# Side-chain changes in a minibinder against a Methanocaldococcus CBS-domain protein

The starting design was an 80-residue, three-helix minibinder set against a signal transduction protein with CBS domains from Methanocaldococcus. All structures and effects on binding described here were predicted computationally, not measured in a laboratory.

Target sequence: MVTDIPVVVAMSEPLFIKSSLSAYDAMKMMIDKGRRYCILLDENNGPVGIVTITDIIKHILLERVPPENVKIYEIATKKLVTISPDTSIEEALKIMKKYGVSKLPIVDNGKIVGIVTENELIDILPYIIDPLKELVNHLIDIINNELKEEQKKKEKVKVLVKTGK

Starting binder sequence: MTDEEKHLDYIRKYLEREAKKALKKYQKKNGVSDKVMKKIEKKILKEIRRQFKEIKKMNPKQQSQMIAVIWLALMTIKNM

Binder helix 1 lay along target residues P6 to E13, while helix 2 followed the target helix from H138 to K153. Helix 3 covered a hydrophobic surface formed by the target's N-terminus and residues from I124 to I143. Each variant was made from the current lead, initially this design.

## 1. Q51->F + W71->S

Binder Q51 grazed target L135, and W71 rested against target D4, I5, P6 and V9. Predicted affinity was far lower, and the starting design was kept. The variant could not be placed reliably on the target. Losing the large indole may have emptied a hydrophobic patch, although neither change was tested alone.

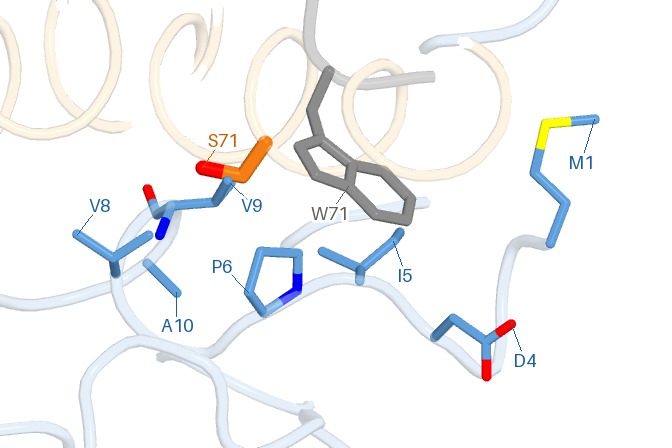
W71->S, overlaid on the earlier pose near target M1, D4, I5, P6 and V9, with the old side chain gray, the new one orange and target residues blue. In every panel, a dashed line is a polar contact in that particular model; only those that persist from model to model count as bonds in the text.

## 2. I67->H

Binder I67 sat against target V9. With histidine there, the modelled interaction got stronger, and this variant became the current lead. H67 still touched V9, while binder W71 lost that contact. These contacts did not readily explain the gain.

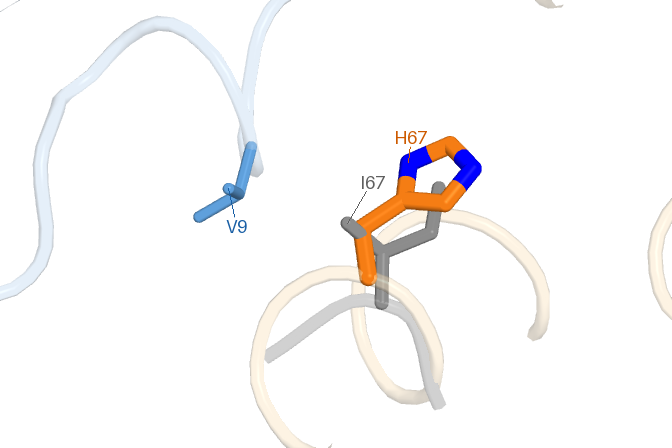
I67->H beside target V9.

## 3. Y14->K + H67->W

Binder Y14 touched target P6 and V8 and hydrogen-bonded to D86; H67 met target V9. The pair lowered predicted affinity and was dropped. K14 reached target P85 and formed a salt bridge with D108, while W67 stayed on V9. The new charge pair may not have repaid the loss of the tyrosine's contacts.

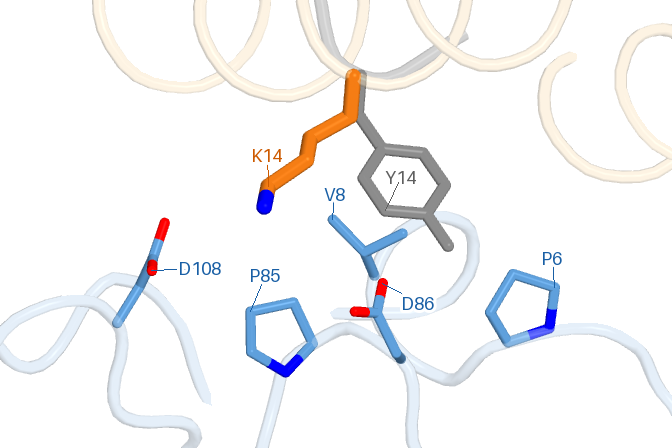
Y14->K among target P6, V8, P85, D86 and D108.

## 4. E4->R + H7->V

Binder E4 only brushed target E13, while H7 lay over target M11, S12 and E13 and hydrogen-bonded to the M11 backbone. Predicted affinity was higher, and both changes were carried forward. R4 formed a salt bridge with E13, and V7 kept the packing without the hydrogen bond. Replacing an acid with a base near E13 probably helped, though valine may also have contributed.

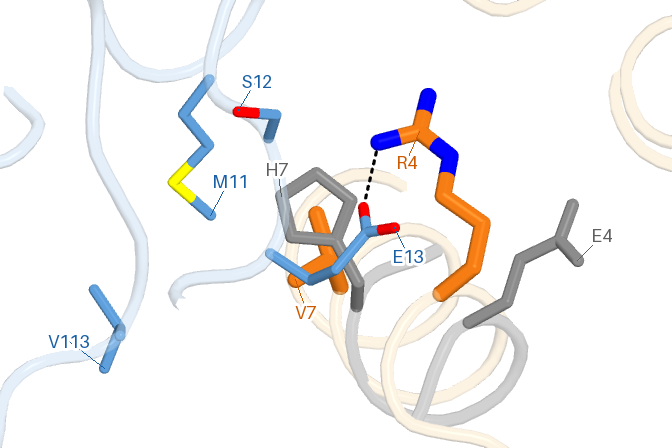
E4->R + H7->V with target M11, S12, E13 and V113.

## 5. I11->V + H67->Y

Binder I11 contacted target M11, and H67 by now both touched target V9 and hydrogen-bonded to its backbone. The modelled interaction weakened, so the current lead stood. V11 scarcely reached target V8 and M11, and Y67 touched V9 without the bond. Either loss could have mattered, even though binder S64 gained a bond to that backbone.

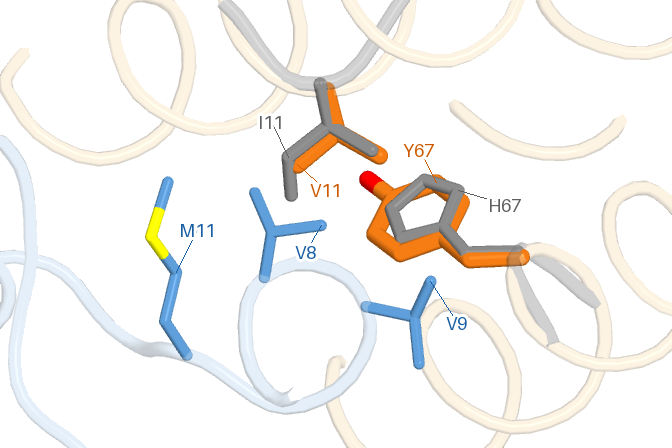
I11->V + H67->Y near target V8, V9 and M11.

## 6. R4->E + V69->I

Binder R4 paired with target E13, and V69 nestled among target I128, P131, L132 and L135. This variant had lower predicted affinity and was set aside. I69 kept the same neighbours, whereas E4 put a negative charge beside E13. Repulsion in place of a salt bridge was a likely cause, but crowding by isoleucine could not be excluded.

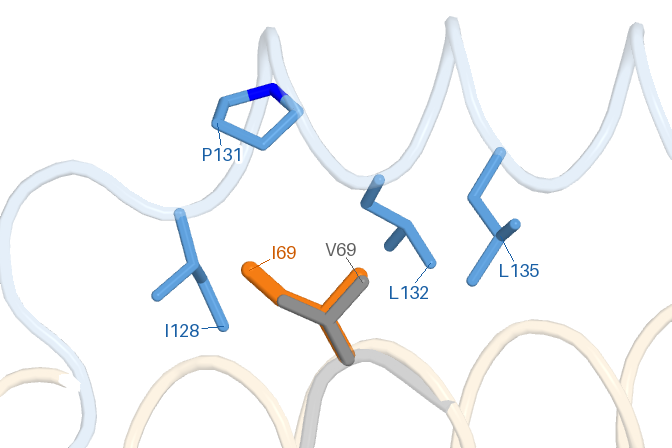
V69->I among target I128, P131, L132 and L135.

## 7. V69->P

Binder V69, in that same hydrophobic cluster, was next changed alone. The modelled interaction got weaker, and valine stayed. P69 held target L132 and L135 but lost I128 and P131, although binder A68 and L72 picked up I128. Proline probably filled the site less well and, lacking a backbone amide hydrogen, may have strained helix 3.

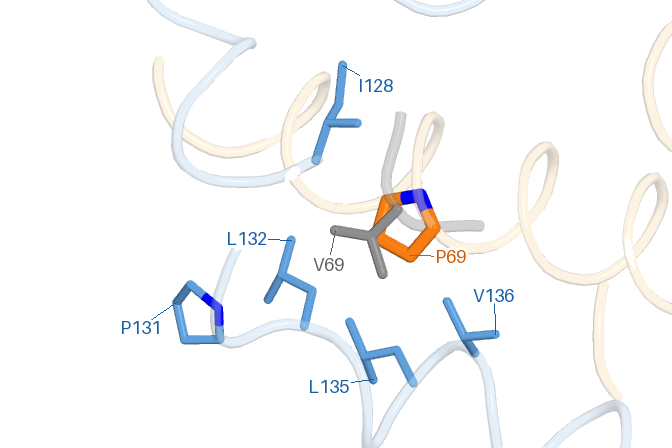
V69->P with target I128, P131, L132, L135 and V136.

## 8. Q65->I + W71->Y

Binder Q65 hydrogen-bonded to the target D123 backbone and touched I124 and I128; W71 covered target D4, I5 and P6. Predicted affinity rose, making this the current lead. I65 lay against target I124 and Y127, and Y71 retained I5 and P6. Binder R4 also gained a hydrogen bond to the target M11 backbone. Isoleucine plausibly suited its nonpolar neighbours while tyrosine preserved an aromatic cover, but their contributions were not separated.

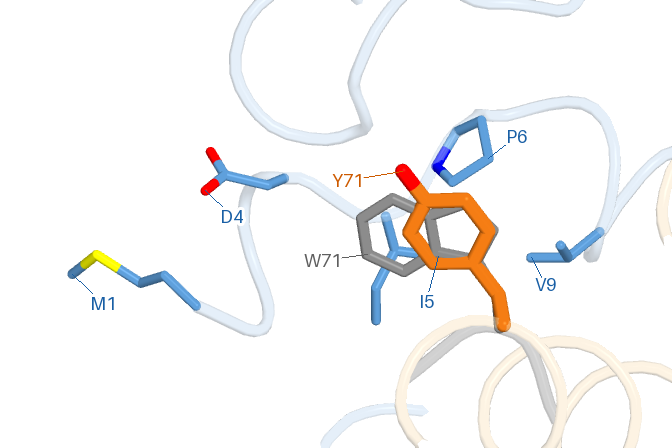
W71->Y near target M1, D4, I5, P6 and V9.

## 9. Y71->V + L74->W

Binder Y71 leaned on target I5 and P6, and L74 made only glancing contact with target L139. A much weaker modelled interaction ruled the pair out. V71 touched target V9 instead, W74 settled against L139, and binder I77 lost target I143. As in variant 1, removing the ring at position 71 may have been costly, though the bulky W74 could also have disturbed packing.

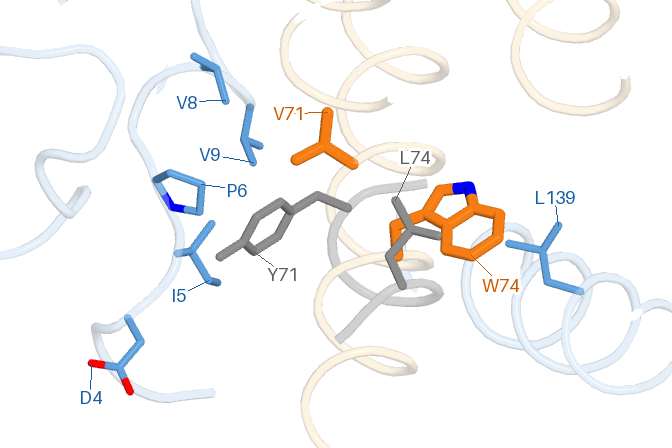
Y71->V + L74->W with target I5, P6, V9 and L139.

## 10. E47->P + L74->E

Binder E47 hydrogen-bonded to target H138 and also touched L139 and I142, while L74 lay at the edge of L139. Predicted affinity fell sharply, and neither change was kept. No dependable binding arrangement emerged. Proline may have disrupted helix 2, and glutamate may have been poorly tolerated beside a hydrophobic surface.

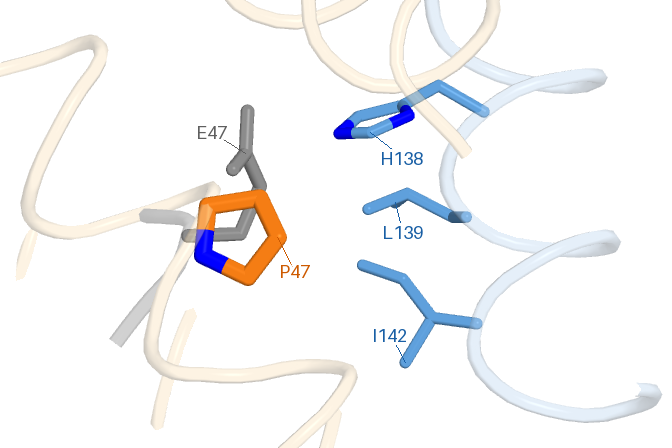
E47->P, overlaid on the earlier pose beside target H138, L139 and I142.

## 11. D3->E

Binder D3 touched target E13. Lengthening it left predicted affinity about the same, and the current lead was retained. E3 made the same contact with the same charge, which probably explained the lack of effect.

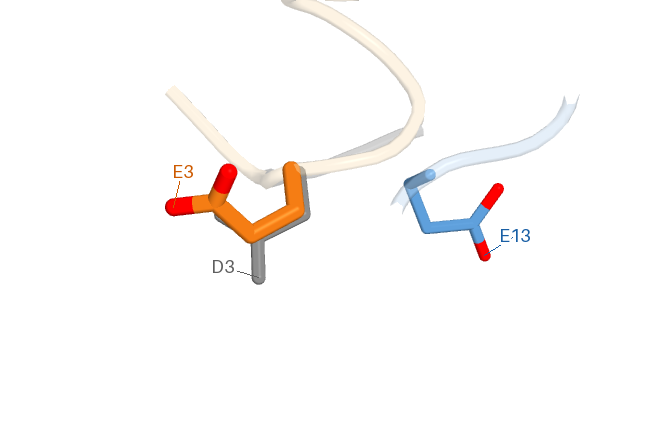
D3->E beside target E13.

## 12. I40->Q + K61->M

Binder I40 pressed against target I143 and E146, and K61 against target D123 and Y127. The modelled interaction became far weaker, and the variant was discarded. Both new residues kept those partners, and Q40 added a hydrogen bond to the I143 backbone, but binder V32 lost target L147. A polar amide may have fitted this largely hydrophobic seam poorly; losing the lysine's charge near D123 was another possibility.

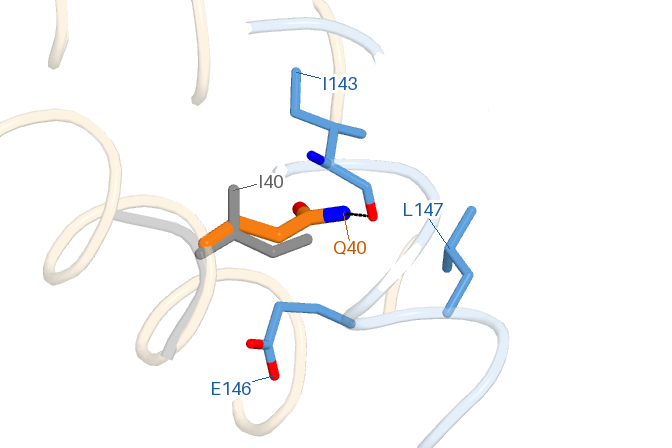
I40->Q with target I143, E146 and L147.

## 13. L74->M

Binder L74 hardly reached target L139. Methionine made little difference to predicted affinity and was not adopted. M74 remained just as peripheral, suggesting that a similar nonpolar residue was tolerated, despite lost contacts at binder H67, I70 and A73.

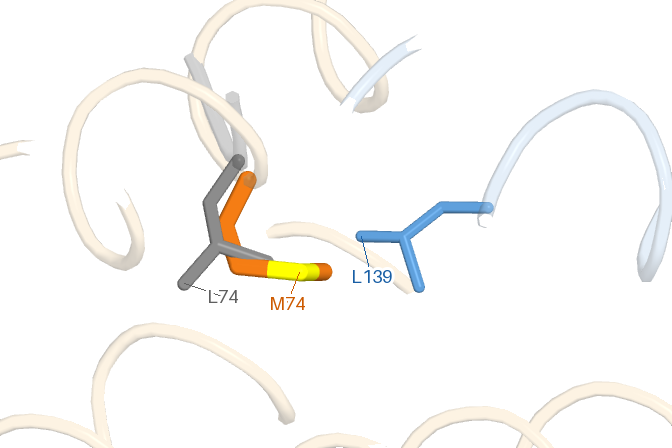
L74->M near target L139.

## 14. T76->W

Binder T76 rested on target V136. The modelled interaction was essentially unchanged, so threonine remained. W76 also touched only V136, and its extra bulk apparently found no additional surface to cover.

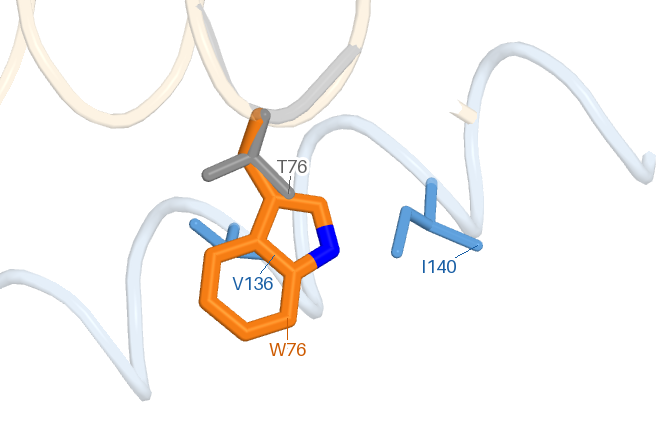
T76->W near target V136 and I140.

## 15. Y14->I + T76->I

Binder Y14 contacted target P6, V8 and D86, hydrogen-bonding to the last, while T76 met target V136. Predicted affinity was lower, and the current lead held. I14 kept only V8, whereas I76 added target L132. Together with variant 3, this suggested a role for the tyrosine's ring and hydroxyl, although Y14 was never changed alone.

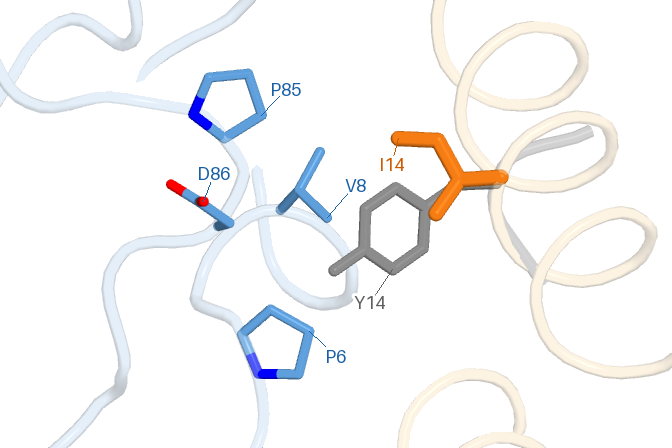
Y14->I among target P6, V8, P85 and D86.

## The final design and what the predictions favor

Variant 8 was the best overall, carrying E4->R + H7->V + Q65->I + I67->H + W71->Y. Its predicted affinity was far higher than that of the starting design, and its interface was modelled with confidence.

Final binder sequence: MTDREKVLDYIRKYLEREAKKALKKYQKKNGVSDKVMKKIEKKILKEIRRQFKEIKKMNPKQQSIMHAVIYLALMTIKNM

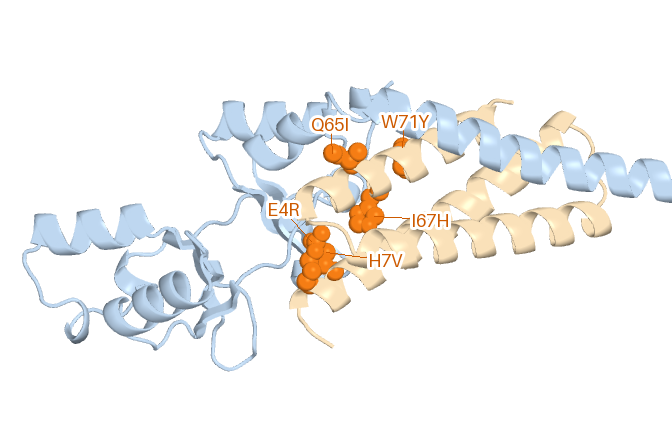
The final complex, with the target pale blue, the binder pale orange and side chains that differ from the start as orange spheres.

The predictions favor a broad hydrophobic face on binder helix 3: valine at 69, an aromatic ring at 71 over target I5 and P6, and a nonpolar side chain at 65. Histidine at 67, beside target V9, was the only gain isolated by a single change; preferences drawn from paired changes are less certain.

On binder helix 1, they favor a positive residue at 4 facing target E13, valine at 7 and isoleucine at 11 against target M11, and tyrosine at 14 reaching target D86. On helix 2, they favor keeping hydrophobic I40 against target I143 and E47 bonded to target H138.

Binder positions 3, 74 and 76 tolerated the single changes tried, without benefit. The modelled results argue against proline in the interface helices, small residues at 71, an acid at 4, and polar or charged groups along the hydrophobic seam.